The binder covers a patch of a bacterial methylated-DNA--protein-cysteine methyltransferase formed by a strand and loop near the N-terminus, the end of a nearby helix, and a helix and tail near the C-terminus. The binder is a 72-residue miniprotein with two helices. All structures and effects described here are computed, not measured, with each outcome reflecting how a model rates the predicted interface.

Target sequence: MQKFYNFHESPIGRLLLIGTHQALQHLYFPNNWTERDIEGCILSPATFNQVTEQLNEYFRQERQDFDLPIDPKGTTFQQQVWHQLTQIPYGATASYQDVATHIGKPKACRAVGMANRCNPIPIIIPCHRVIGKNGTLTGFGGGLDVKQLLLDLEKSNIPQHTSFVSHV

Starting binder sequence: SRERREEIARLQARIAETIDMLRSLQKKLREARAAGGSGEIRRRIRRLRRVIRRVRAIIRRLRRELRAVRAQ

Folding the sequences together gives this model.
Amino acid sequence: MQKFYNFHESPIGRLLLIGTHQALQHLYFPNNWTERDIEGCILSPATFNQVTEQLNEYFRQERQDFDLPIDPKGTTFQQQVWHQLTQIPYGATASYQDVATHIGKPKACRAVGMANRCNPIPIIIPCHRVIGKNGTLTGFGGGLDVKQLLLDLEKSNIPQHTSFVSHV
Amino acid sequence: SRERREEIARLQARIAETIDMLRSLQKKLREARAAGGSGEIRRRIRRLRRVIRRVRAIIRRLRRELRAVRAQ
Repeated sequence: MQKFYNFHESPIGRLLLIGTHQALQHLYFPNNWTERDIEGCILSPATFNQVTEQLNEYFRQERQDFDLPIDPKGTTFQQQVWHQLTQIPYGATASYQDVATHIGKPKACRAVGMANRCNPIPIIIPCHRVIGKNGTLTGFGGGLDVKQLLLDLEKSNIPQHTSFVSHV
Repeated sequence: SRERREEIARLQARIAETIDMLRSLQKKLREARAAGGSGEIRRRIRRLRRVIRRVRAIIRRLRRELRAVRAQ
């Protein structure tokens, strides 16, 4: 399949998008890609219009869930982990142990951490929602400042307990 | 040059998206302050202030970069 690429200017920097006409395969943070990653790819902004629109909506807190065809390439184990990451709700977090338990491999916590770091489509596959046991931030390709920003952005946009119901 | 004009346009687009993000966060902060009172609401306000601070810093950095590119 012919691969395409484009760049997207976002609040967290210039993102590199790689994929086919059928599905997104990679999202790279600034500083996480080289020219080798785009070798053989054709520049095609139109291929990624839905991706860039939904990313903009996400950062504007107008979108909590992505509705995009994705094709993250990896081992069966990696695919299990990445699928489980998509089950972590917007504004919530899970530990690496939680993910290991949910995929039926409770002894594979370190391997889950490695798979989480190898996530080819961060933000959209929400690897930033997996955190260390004591709430510590670890292992994130965009840097821990970006991981914290994404977590705070999401938590500021979820319903909170209130004593009142607004009437229109 | 074309390359410089393209860099200016990219920086301008990023600034615009970051300002939209800031405006959404500021709206959430105003709503949280209006809701008032609870410990959960106060934690939300602290979180919103933290992320707004970070987003404002991003905007300041981008504006410095834009000024530098325009001065070339």

At the start, the binder's first helix runs past target E9 to R14 and target F59 to Q61, and its second helix lies along target D152 to S156. Each round mutates the template, the best design so far. Residues belong to the binder unless assigned to the target.

Round 1 introduces E17A+R47H+R54M, and predicted binding is improved. A17 gives up the glutamate's hydrogen bond to target N56 and its salt bridge to target R60. On the second helix, R47 rested against target D152 and K155, whereas H47 hydrogen bonds to target D152 and lies against target K155 and S156. M54 settles onto target L149 and D152, where the arginine made only glancing contact. A less positive residue beside a lysine and a nonpolar one beside a leucine are both plausible gains, but their effects cannot be separated. All three mutations enter the template.

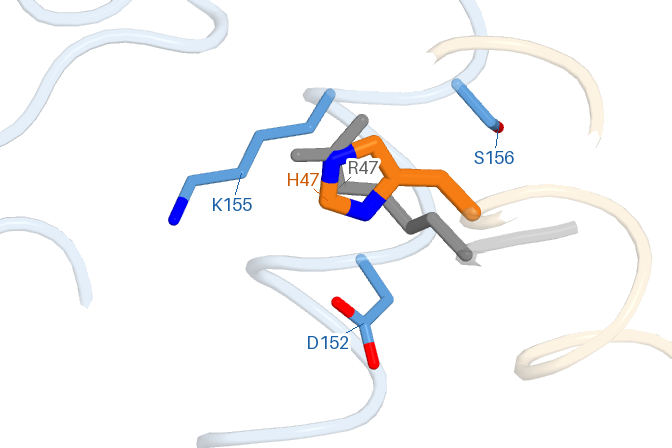
R47H near target D152, K155 and S156, with the old side chain gray, the new one orange and target residues blue. Throughout, dashed lines are the polar contacts of just the one model drawn; the text goes by what most predictions agree on, which may be fewer bonds.

In round 2, L25F+E40L+I58L is computed to be strongly unfavorable. F25 presses on target Q61 and L153, which the leucine only brushed, and L58 gains contact with target P11. L40 largely loses the glutamate's hold on target Q160, while R10 and A13 come away from target E9. The added bulk may shift the first helix, though no single mutation can be blamed. The template stands.

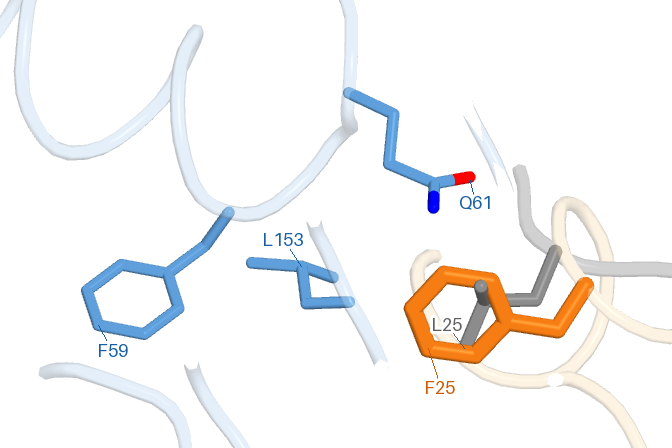
L25F beside target F59, Q61 and L153.

Round 3 tests M54L, which makes the design less likely to bind, by the model. Methionine lies against target L149 and D152, but leucine only grazes the former. Both are hydrophobic, so the difference is probably one of reach and shape, with the unbranched chain extending farther. M54 stays.

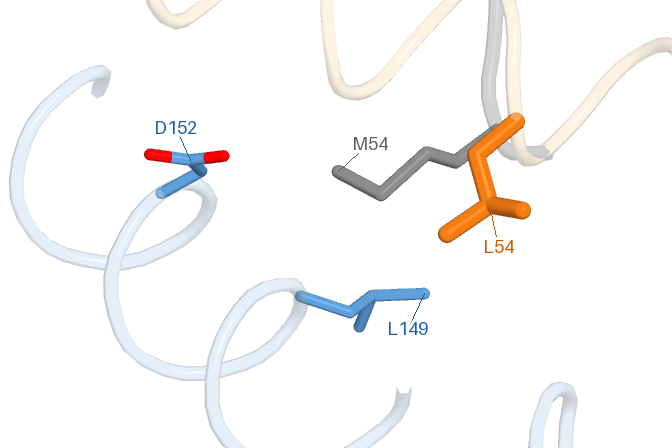
M54L with target L149 and D152.

With L25Q in round 4, predicted binding is sharply reduced. The glutamine forms a hydrogen bond to target Q61, replacing the leucine's light contacts with target Q61 and L153. An exposed hydrogen bond competes with water and may be worth less than nonpolar cover at this spot. Leucine may also support the binder's own fold, and it is retained.

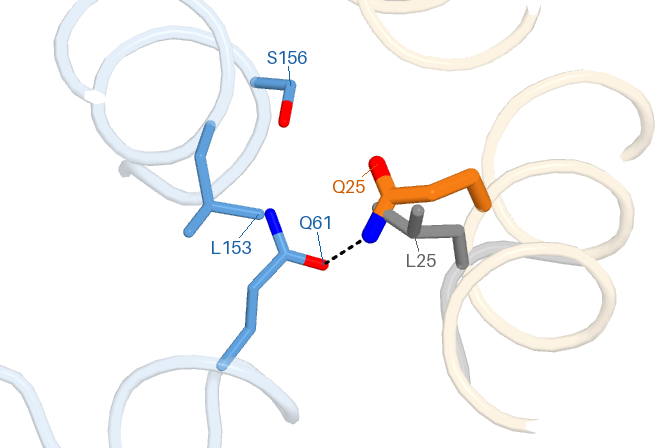
L25Q among target Q61, L153 and S156.

M21F, in round 5, is predicted to be damaging. This residue sits in the middle of the first helix, and phenylalanine meets the same hydrophobic target residues as methionine: P11, F59 and L153. However, T18 loses contact with target P11, and R14 loses its hydrogen bond to that proline's backbone. The rigid ring seems to fit at its neighbors' expense, and it is not adopted.

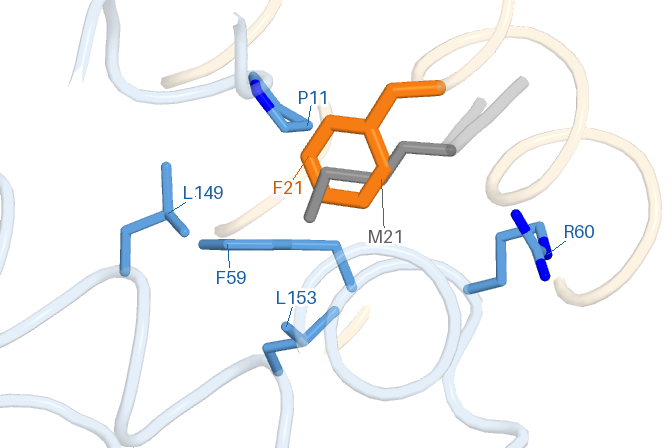
M21F surrounded by target P11, F59, R60, L149 and L153.

Round 6 combines D20N+M21F+L25A and is computed to be highly unfavorable. F21 again keeps the methionine's partners, but N20 loses a faint contact with target R60, and A25 no longer reaches target Q61 or L153. The setback exceeds that of M21F alone, suggesting a further cost from removing the negative charge, shortening the leucine, or both. None is kept.

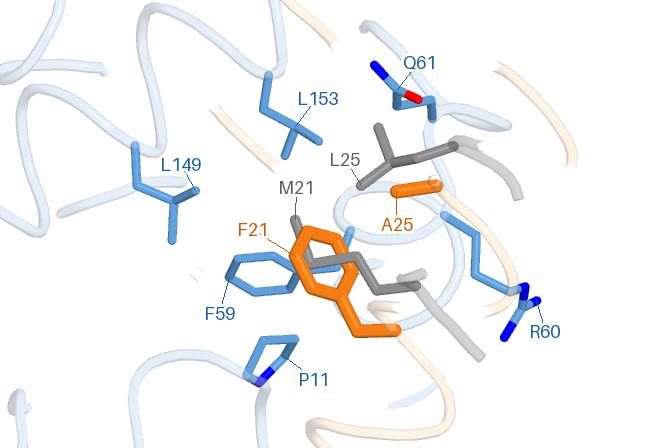
M21F and L25A with target P11, F59, R60, Q61, L149 and L153.

Round 7 makes M21A, and the design is much less likely to bind, by the model. Alanine still touches target F59 but cannot reach target P11 or L153, probably leaving the hydrophobic patch underfilled. Together with round 5, this suggests that the site needs both the length and the flexibility of methionine, which remains.

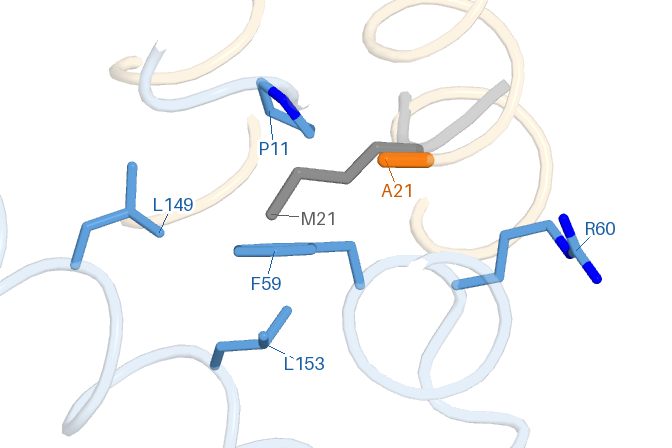
M21A facing target P11, F59, R60, L149 and L153.

For S24M in round 8, predicted binding is reduced. The serine hydroxyl hydrogen bonds to the backbone of target R60. Methionine lies against target R60 and Q61 but cannot make that bond, and farther along the helix R10 and A13 lose target E9. A small polar side chain appears better suited to this close approach, so S24 is kept.

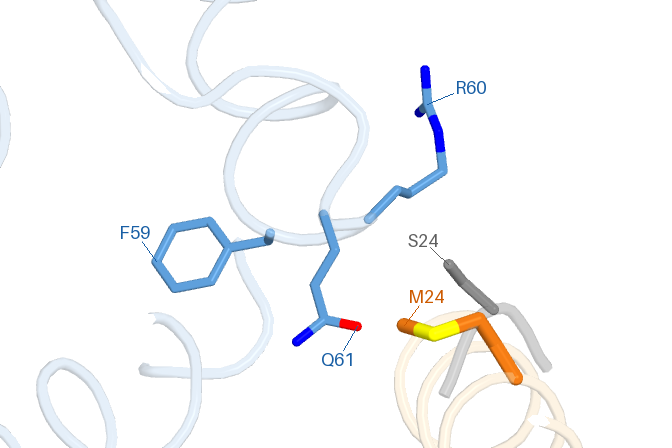
S24M next to target F59, R60 and Q61.

Round 9 brings A16K, which is predicted to be advantageous. Neither residue at this first-helix position makes a lasting contact with the target, so contacts do not explain the gain. An effect on the binder's own helix or its overall charge is possible. K16 joins the template.

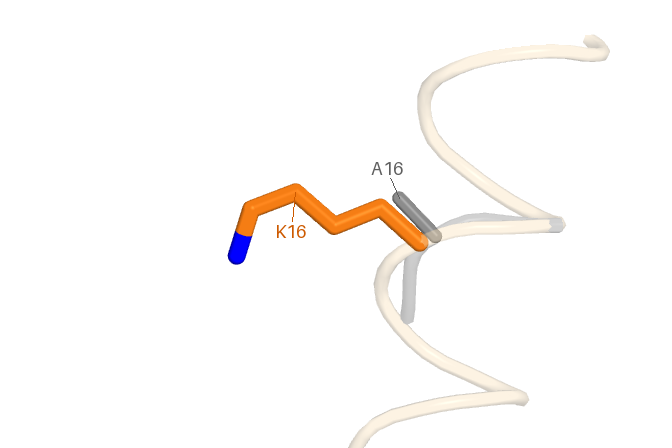
A16K, with no target residue close enough to be drawn.

In round 10, R14Y is predicted to be severely damaging. The arginine hydrogen bonds to the backbone of target S10 and P11. Tyrosine spreads over target P11, I12 and G13 and bonds to the backbone of the glycine instead, while D20 loses target R60. Broader coverage of the loop apparently cannot replace a guanidinium group, which can serve neighboring backbone carbonyls at once. The arginine stays.

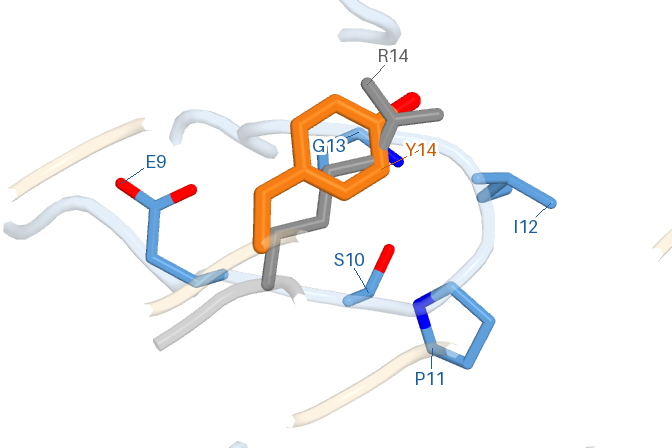
R14Y against target E9, S10, P11, I12 and G13.

L48S, the mutation of round 11, is computed to be favorable. The leucine on the second helix rested on target S156, which the serine scarcely reaches. Elsewhere, L25 now sits against target Q61 and M54 against target Q148. Removing bulk opposite a small polar residue may let both helices seat better. S48 is carried forward.

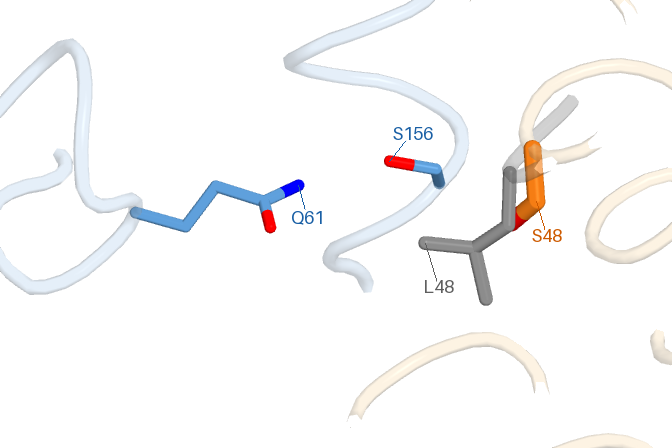
L48S near target Q61 and S156.

Round 12 applies A17L+K28H+R44I, and predicted binding is essentially unchanged. L17 adds target E9 to the alanine's contact with target P11. H28 reproduces the lysine's contacts with target Q61 and N157, including the hydrogen bond to the asparagine. I44 rests on target S156, which the arginine only skimmed, but H47 loses that same residue. The mutations may each be neutral or may offset one another, and the template is left as it is.

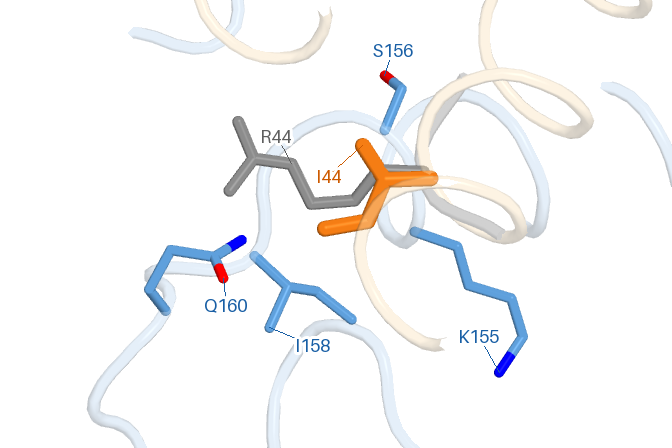
R44I with target K155, S156, I158 and Q160.

After R14L+L25M+R50E in round 13, the design is less likely to bind, by the model. L14 touches target E9 and G13 but cannot form the arginine's hydrogen bonds to the loop. M25 keeps the leucine's contact with target Q61. E50 loses the salt bridge to target D152, as expected when an acid faces another acid. Either lost arginine could account for the decline, and the set is discarded.

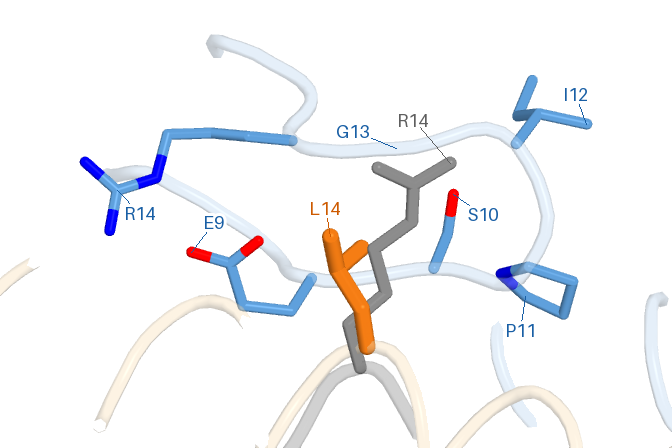
R14L beside target E9, S10, P11, I12, G13 and R14.

Round 14 tries R14Q+A17F+M21A, which is computed to be unfavorable. Q14 keeps the backbone hydrogen bond to target S10 but not the one to target P11. F17 contacts target E9 in place of P11, and A21 largely withdraws from the hydrophobic patch. All three thus loosen the hold on target P11. The loss is milder than with M21A alone on an earlier template, a reminder that effects depend on context. The template is retained.

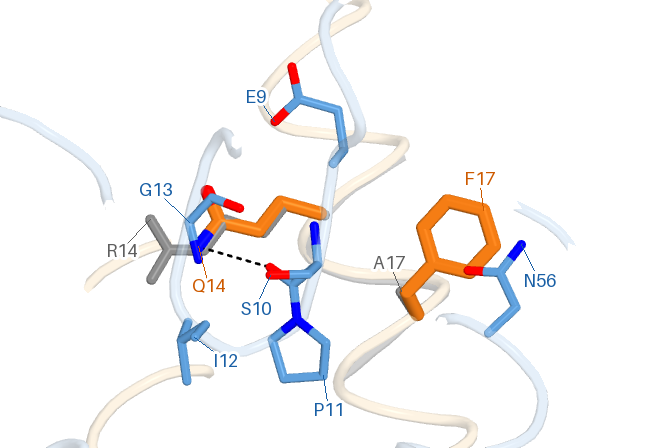
R14Q and A17F with target E9, S10, P11, I12, G13 and N56.

In round 15, M21W+E40H+H47N leaves predicted binding greatly reduced. W21 keeps the methionine's partners and adds a hydrogen bond to the backbone of target F59. H40 bonds to the backbone of target I158 and Q160, in a tail that the glutamate hardly reached. However, N47 loses the histidine's bond to target D152, and the first helix loses contacts with target E9 and P11. Crowding by tryptophan would echo round 5, although this round does not isolate it. None of the three is adopted.

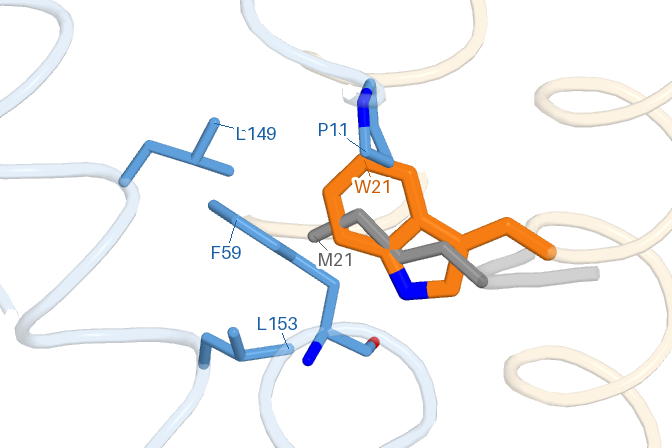
M21W among target P11, F59, L149 and L153.

E40R, in round 16, is predicted to be tolerated, with no clear gain or loss. Glutamate brushes target T162, and arginine brushes target P159 and Q160. Indifference to a charge reversal suggests that this position contributes little to the interface. E40 remains.

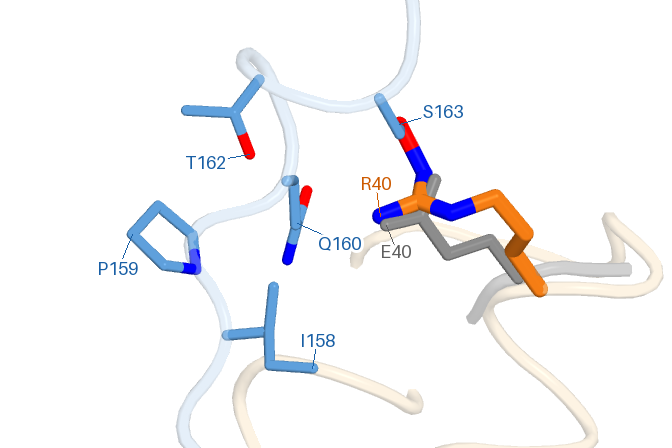
E40R near target I158, P159, Q160, T162 and S163.

The best design is the template from round 11, carrying A16K+E17A+R47H+L48S+R54M. By the model, it is far more likely to bind than the starting design, and its interface is predicted with confidence.

Final binder sequence: SRERREEIARLQARIKATIDMLRSLQKKLREARAAGGSGEIRRRIRHSRRVIRMVRAIIRRLRRELRAVRAQ

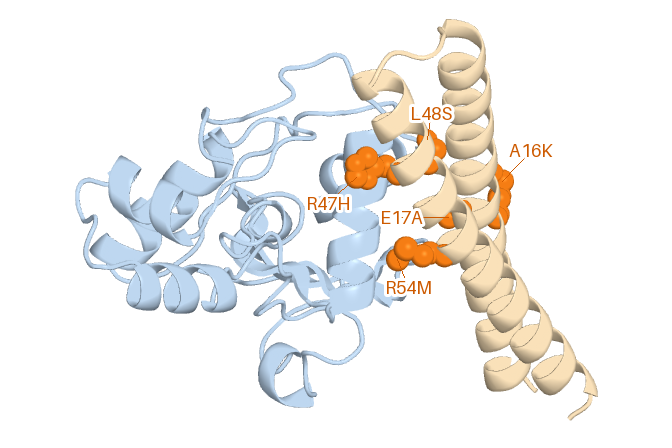
The final complex, with the target pale blue, the binder pale orange and side chains that differ from the start as orange spheres.

The predictions favor a binder that fills this target's hydrophobic patch with flexible side chains and secures its edges with polar ones. Methionine suits position 21, against target P11, F59, L149 and L153, and position 54, against target Q148 and L149. Leucine is preferred at 25, beside target Q61. Around this center, the model favors arginine at 14 for the backbone of target S10 and P11, and serine at 24 for the backbone of target R60. H47 and R50 engage target D152 in the best design, though neither is tested alone. Serine is preferred to leucine at 48, opposite target S156, and lysine helps at 16 without touching the target.

The predictions argue against aromatic rings at 14 and 21, alanine at 21, methionine at 24, glutamine at 25 and leucine at 54. Extra contacts are a poor guide on this surface, since several mutations that add them lower predicted binding, often while the first helix loses its hold around target E9 and P11.